Side-chain chemistry of a minibinder against terminase

This site on terminase mixes acidic and basic side chains with aromatic rings and prolines, so a binder must cover nonpolar surface while accommodating charges of both signs. The binder here is a helical miniprotein of 66 residues.

Target sequence: MLSPARRHRMRIQAETETQRNANPLRHATGYEQMLVKLNEDKRRLKKIHSVERKAELKRQLLPDYLPWIAGVMNSGRGAQDAIVMTVMIWRLDTGDVNGALEIARYALQHDLVPPDGFKRDSLPYLLAEEVASAATRAWTAKEAIDIAPLLETIRLTDAEDMPDQVRAKLHKIAGYAYRDAGGTLEAMNHLKRALQLHEGCGVKKDIERLATAMKKQAQASR

Starting binder: MSERVKAKEVMRRMGMDDQDIALFMRRFGDISPDADEEVDVEEFEKAYRDLVELFLKHRFRRRNLV

Backbone model:
């Protein structure tokens, strides 16, 4: 764990080097130091076979990167940054969806590419799929779903390109989250959008059931 | 006439091995036919080609995308 003085220096270095990376002929020594650390941490992760144990190690490693993330979020001008993008992915892997969305807003605004050779046009797909999958797993496990990150993900990716099936998955789980929360109109809107995007996404009967329930509720209120 | 086979057969033809199919079904099973469900080959390929291509492009990263 980094000392307070070391965390402060790391944050200042990230702020300074982010500004310098808009002019790439200057120094990037702080970024190079972070890359060495990132590569060492990735080597530790590669030795682990279990996805669950990888996530445990990622949770232990993530605090070490917080000062760098704060520096970039505060002063960044959109330079490509493998540290920032890897941390976004690790936040998704460890269930910190809101922390991942903080980075995703910045990354989409500045066209940052995902790490390890992904192209920048993959980011909306990765974000939508990971957020939708996490929510779907929680829903299947009968756990409460936070609707806010689903809506934020939809908003951030609305103008972005991705396979229709991925966008449908996101709307499908948002629809079910609203249904479970009693938001019947919102549930219908999301489920119909999912069906429009992907006929085979498996929501037709749920739309019919919801429509029937809405009709009975309207009749009872007369 | 169109050919009907199990969805996993179409997935194999599209370049997925058994590990890929298992991972794909874990990630997208809620929006896809079951792996053992019989599907029209052309309809499945048309409906899922873009998704499968992107999935396979990132499979070397699949170790923790869940």
């Amino acid at each position: 764990m980094l000392s307070p003085a070391r965390r402060h220096r790391m944050r200042i270095q990230a702020e300074t080097e982010t500004q310098r990376n808009a002019n790439p002929l200057r120094h990037a020594t702080g970024y190079e130091q972070m890359l060495v650390k990132l590569n060492e941490d990735k080597r530790r992760l590669k030795k682990i076979h279990s996805v669950e144990r990888k996530a445990e190690l990622k949770r232990q490693l993530l605090p070490d990167y917080l000062p760098w993330i704060a520096g970039v979020m505060n002063s960044g001008r959109g330079a490509q940054d493998a540290i920032v993008m890897t941390v976004m992915i690790w936040r998704l892997d460890t269930g910190d969806v809101n922390g991942a969305l903080e980075i995703a807003r910045y990354a989409l605004q500045h066209d940052l590419v995902p790490p390890d050779g992904f192209k920048r046009d993959s980011l909306p797909y990765l974000l939508a799929e990971e957020v939708a999958s996490a929510a779907t797993r929680a829903w299947t496990a009968k756990e409460a779903i936070d609707i806010a990150p689903l809506l934020e993900t939809i908003r951030l990716t609305d103008a972005e390109d991705m396979p229709d099936q991925v966008r449908a998955k996101l709307h499908k789980i948002a629809g079910y989250a609203y249904r479970d929360a009693g938001g019947t109109l919102e549930a219908m809107n999301h489920l119909k959008r999912a069906l429009q995007l992907h006929e085979g996404c498996g929501v037709k009967k749920d739309i019919e059931r919801l429509a029937t329930a809405m009709k009975k509720q309207a009749q009872a209120s007369r | 006439m169109s050919e009907r086979v199990k969805a996993k057969e179409v997935m194999r033809r599209m370049g997925m091995d058994d590990q890929d199919i298992a991972l794909f079904m874990r990630r997208f099973g809620d929006i896809s036919p079951d792996a053992d469900e019989e599907v029209d080959v052309e309809e499945f390929e048309k409906a899922y080609r873009d998704l499968v291509e992107l999935f396979l492009k990132h499979r070397f990263r699949r170790r923790n995308l869940v």

All structures and binding effects described here come from computation, not experiment. Each design mutates the template, meaning the best binder so far.

1. Asp30Asn/Asn64Gln alters a loop aspartate that forms a salt bridge with target Lys169 and a backbone hydrogen bond to Lys172, and a helix 3 asparagine that grazes target Lys54. What the pair does to predicted binding is weaken it greatly. No reliable bound structure emerges. Losing the charge opposite Lys169 is a plausible cause, though neither mutation is tested alone.

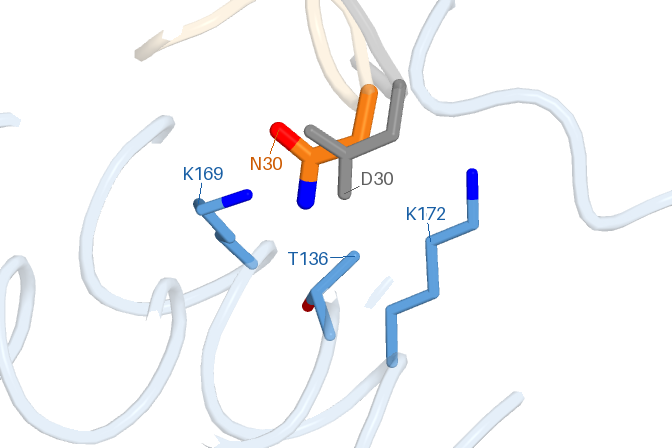
Asp30Asn overlaid on the template's pose near target Thr136, Lys169 and Lys172, with the old side chain gray, the new one orange and target residues blue. Here and below, any dashes link polar atoms that lie close in one sampled model; only those that persist from model to model count as bonds in the text.

2. His58Arg/Arg61Phe changes two helix 3 residues that rest on target Phe118. His58 also meets target Tyr125, while Arg61 hydrogen-bonds to the backbone of target Asp116. Swapping in the pair is expected to leave a far weaker binder. The model cannot place it with confidence, so contacts do not show which change is responsible.

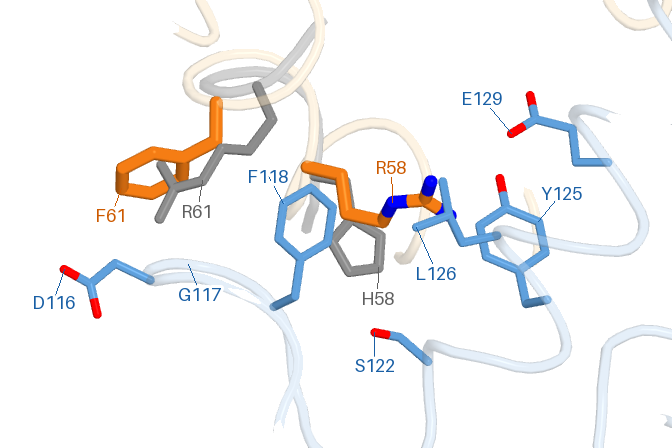
His58Arg/Arg61Phe beside target Asp116, Phe118, Tyr125 and Leu126.

3. Phe28Leu/Arg61Lys replaces a helix 2 ring lying against target Glu129 and the arginine beside target Asp116 and Phe118. Engineered into the template, these mutations sharply loosen modelled binding. The binding geometry is uncertain, but keeping hydrophobicity and charge may be insufficient when the flat ring and guanidinium group are gone.

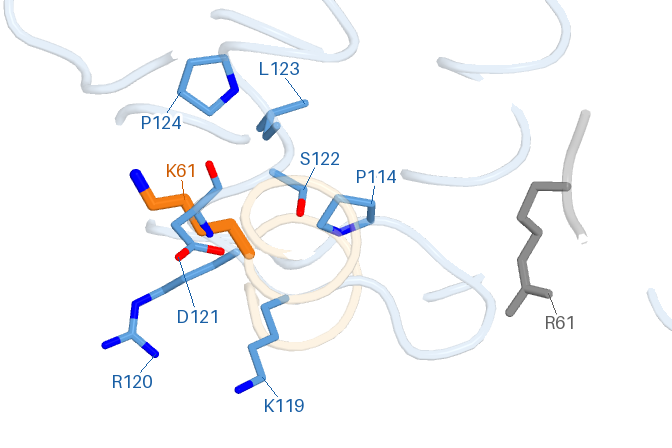
Arg61Lys overlaid on the template's pose, with target Lys119, Arg120 and Asp121.

4. Arg27Pro/Phe55Pro mutates a helix 2 arginine that pairs with target Glu129 and Glu130, and a helix 3 phenylalanine that skims target Tyr125. The predicted effect is a large loss of binding, with no dependable pose. Proline cannot form those salt bridges and lacks the amide hydrogen a helix needs, so both interface and fold probably suffer.

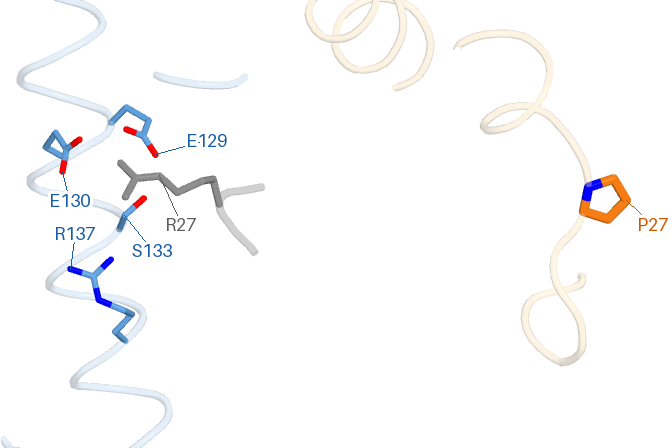
Arg27Pro overlaid on the template's pose near target Glu129, Glu130, Ser133 and Arg137.

5. Leu65Arg changes a residue in the C-terminal loop that has no consistent target contact. Swapping it in is predicted to give a stronger binder, which becomes the template. Arg65 lies against target Ile89 and forms salt bridges with Asp93 and Glu130, while binder His58 leaves target Tyr125. The longer, flexible side chain probably reaches surface that leucine misses.

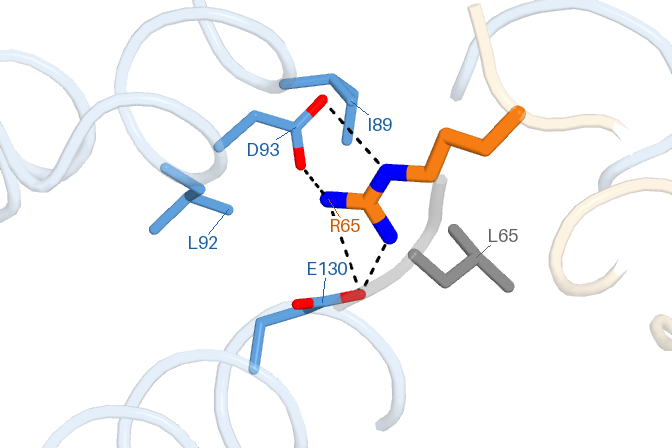
Leu65Arg near target Ile89, Asp93 and Glu130, with the old binder overlaid on the new pose.

6. Ala47His/Asp50Trp enlarges two helix 3 residues: Ala47 makes a backbone hydrogen bond to target Gln165, and Asp50 brushes target Pro163. Built into the template, the pair loosens computed binding severely. No trustworthy complex is available to inspect, but one or both rings may crowd a place where the helix approaches the target closely.

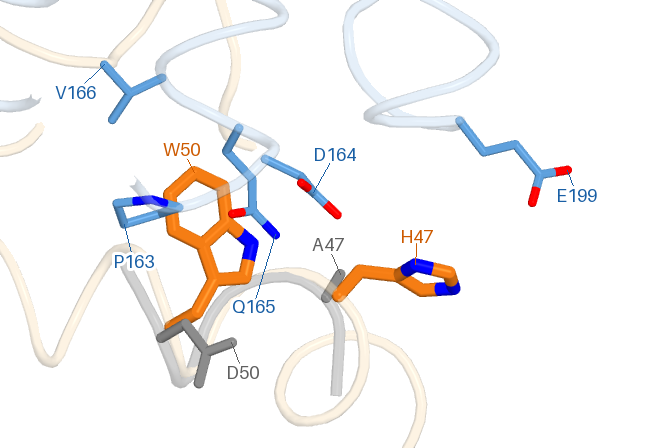
Ala47His/Asp50Trp overlaid on the template's pose near target Pro163, Asp164 and Gln165.

7. Arg61Tyr/Arg62Tyr replaces adjacent helix 3 arginines. In this template Arg61 rests on target Phe118, while Arg62 contacts target Tyr125 and forms salt bridges with Glu129 and Glu130. What the pair does to predicted binding is strengthen it greatly, and both tyrosines are carried forward. Tyr61 nestles against target Pro115, Phe118 and Leu126 and hydrogen-bonds to Glu130, and Tyr62 hydrogen-bonds to target Tyr125 and Glu129. Tyrosine seems suited to a nonpolar patch bordered by acids, offering a ring to one and a hydroxyl to the other.

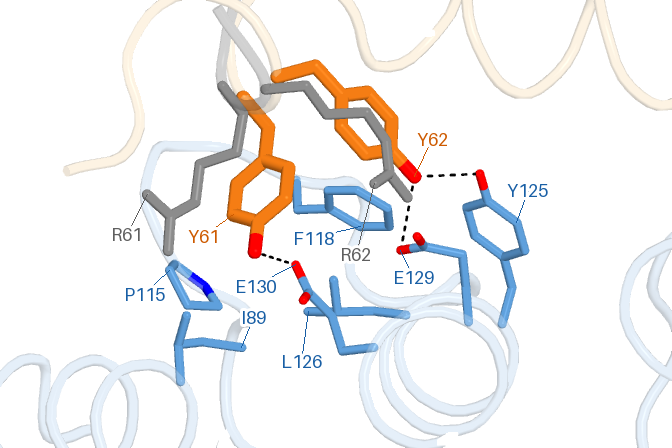
Arg61Tyr/Arg62Tyr among target Pro115, Phe118, Tyr125, Leu126, Glu129 and Glu130.

8. Tyr61Val puts a small branched side chain in place of the tyrosine touching target Pro115, Phe118, Leu126 and Glu130. The swap is expected to leave a weaker binder. Val61 reaches only target Gly117 and Phe118, suggesting that tyrosine's wider coverage, its hydrogen bond or both contribute.

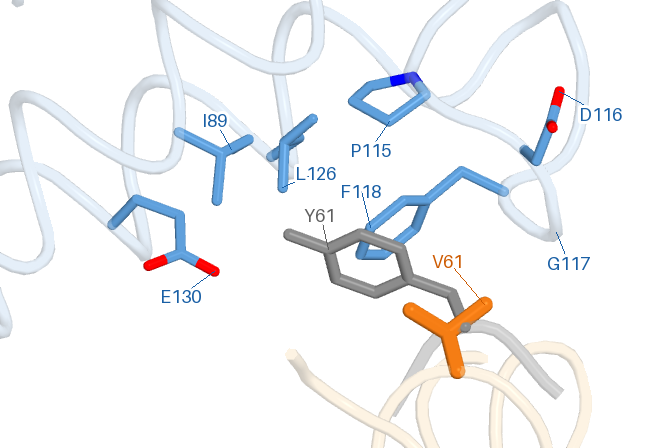
Tyr61Val with target Pro115, Gly117, Phe118, Leu126 and Glu130.

9. Phe28Trp enlarges the helix 2 ring that lies against target Glu129 and Lys169. Engineered into the template, it roughly preserves modelled binding, and Phe28 stays. Trp28 keeps both contacts and adds target Val166. Either ring can presumably cover the carbon portions of these charged side chains, with little to gain from extra size.

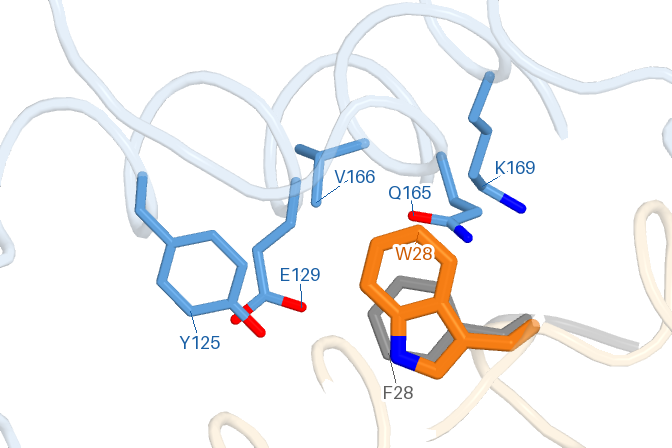
Phe28Trp beside target Glu129, Val166 and Lys169.

10. Ile31Arg changes a loop residue seated among target Gln165, Lys169, His198 and Cys201, with a backbone hydrogen bond to His198. Its effect on computed binding is to weaken it. Arg31 gains a salt bridge with target Glu129 but loses the Cys201 contact and the hydrogen bond, and sits near the positive Lys169. Repulsion and poorer fit likely outweigh the new ion pair.

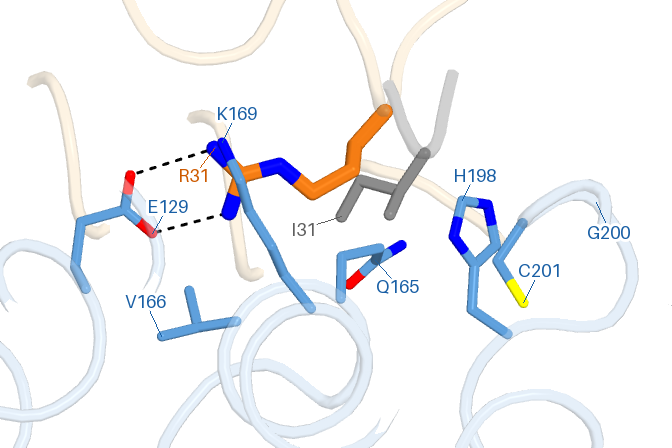
Ile31Arg among target Glu129, Gln165, Lys169, His198 and Cys201.

11. Leu54Ser/Phe60Asp makes two helix 3 positions polar. Leu54 leans on target Tyr125 and Pro163, whereas Phe60 only grazes target Asp116. Swapping in the pair is predicted to leave a stronger binder, and it becomes the template. Ser54 hydrogen-bonds to target Tyr125, binder His58 regains contact with that ring, and Asp60 hardly reaches target Gly117. The smaller serine may let the helix settle differently, but the benefit cannot be assigned to either mutation alone.

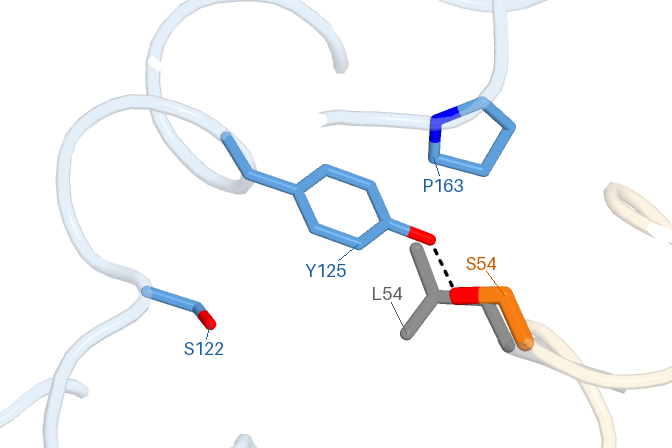
Leu54Ser near target Ser122, Tyr125 and Pro163.

12. Tyr61Ile substitutes an aliphatic side chain for the tyrosine that now covers target Pro115, Gly117, Phe118 and Leu126 and hydrogen-bonds to Glu130. Introduced into the template, it loosens predicted binding. Ile61 keeps only Phe118 and Leu126, and binder Ser54 loses its hydrogen bond to target Tyr125. As with valine, hydrophobicity alone appears not to replace tyrosine's reach and polar tip.

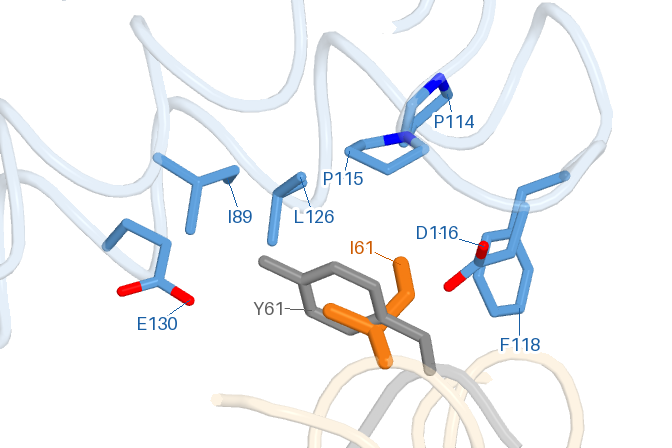
Tyr61Ile with target Pro115, Phe118, Leu126 and Glu130.

13. Asp50Ser removes a helix 3 charge at the fringe of target Pro163. What it does to modelled binding is leave it about as is, so Asp50 is retained. Ser50 makes the same marginal contact, and binder Leu51 now meets Pro163. The carboxylate probably contributes little here.

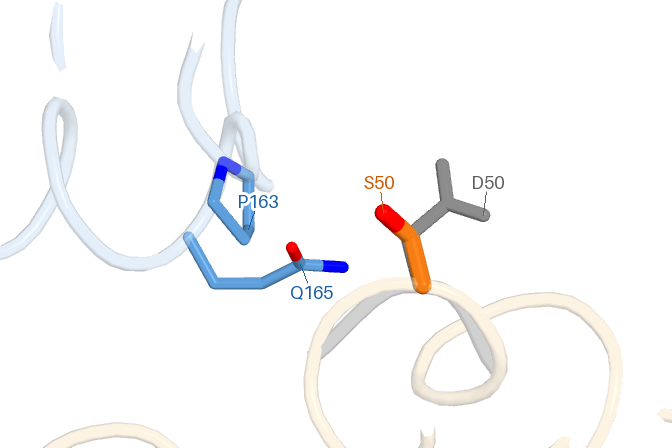
Asp50Ser beside target Pro163 and Gln165.

14. Ile31Ala/Asp60Ser trims the isoleucine lodged among target Gln165, Lys169, His198 and Cys201, and the aspartate that skims target Gly117. The swap is expected to yield a weaker binder. Ala31 keeps only the backbone hydrogen bond to target His198, binder Asp30 loses its bond to target Lys172, and Ser60 remains peripheral. Lost packing at position 31 is the likelier cause, although position 60 cannot be excluded.

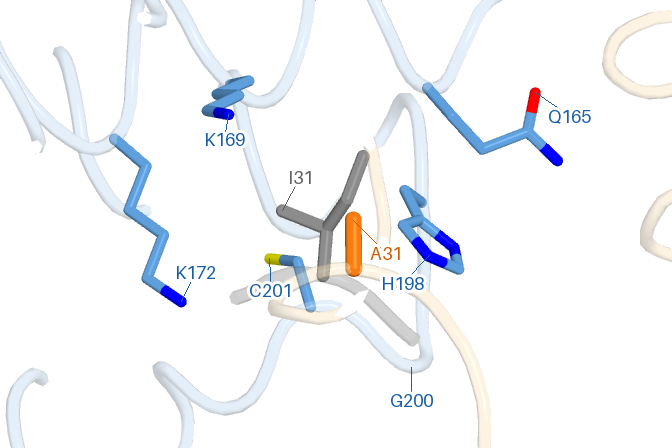
Ile31Ala among target Gln165, Lys169, Lys172, His198 and Cys201.

15. Arg65Met neutralizes the loop residue that forms salt bridges with target Asp93 and Glu130. Engineered into the template, it largely preserves predicted binding, and Arg65 stays. Met65 only brushes the two acids, while binder Val66 gains contact with target Trp90. The salt bridges thus seem dispensable in this template, perhaps because a long, flexible side chain suffices or because other contacts compensate.

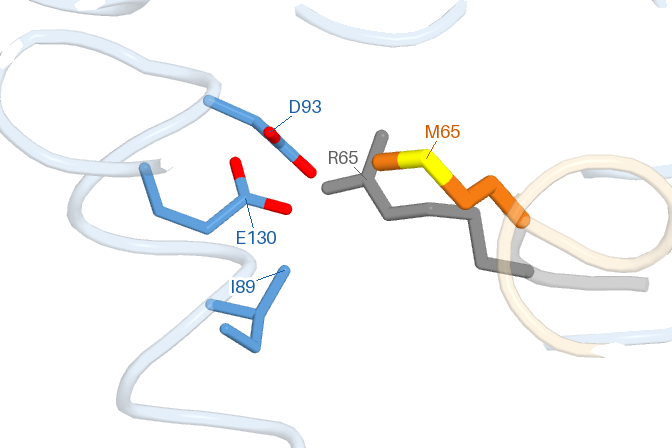
Arg65Met near target Ile89, Asp93 and Glu130.

The best binder overall is design 11, which carries Leu54Ser/Phe60Asp/Arg61Tyr/Arg62Tyr/Leu65Arg. It is predicted to bind far better than the start, with a confidently modelled interface.

Final binder: MSERVKAKEVMRRMGMDDQDIALFMRRFGDISPDADEEVDVEEFEKAYRDLVESFLKHRDYYRNRV

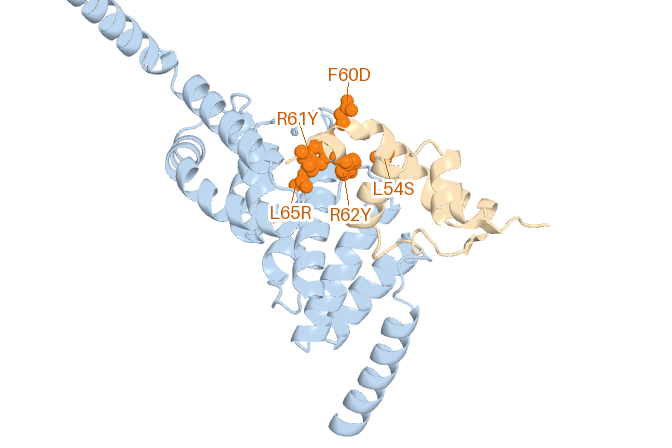
The whole final complex, with the target pale blue, the binder pale orange and side chains that differ from the start as orange spheres.

The predictions favor a binder anchored in two places. Binder position 61 does best with tyrosine, its ring on target Pro115, Phe118 and Leu126 and its hydroxyl available to Glu130. Binder position 31 favors a sizeable hydrophobic residue, here isoleucine, among target Gln165, Lys169, His198 and Cys201.

Around these anchors, the favored binder has Arg27 facing target Glu129 and Glu130, an aromatic ring at position 28, and Asp30 opposite target Lys169. Its Ser54 and His58 engage target Tyr125, and its Tyr62 meets target Glu129. Of these supporting positions, only 28 is tested singly. Binder position 65 accepts arginine or methionine, and position 50 accepts aspartate or serine.

The predictions argue against valine or isoleucine at binder position 61 and arginine at 31. On the less direct evidence of paired mutations, they also discourage shrinking Ile31, neutralizing Asp30, placing bulky rings at 47 and 50, and putting proline in the interface helices.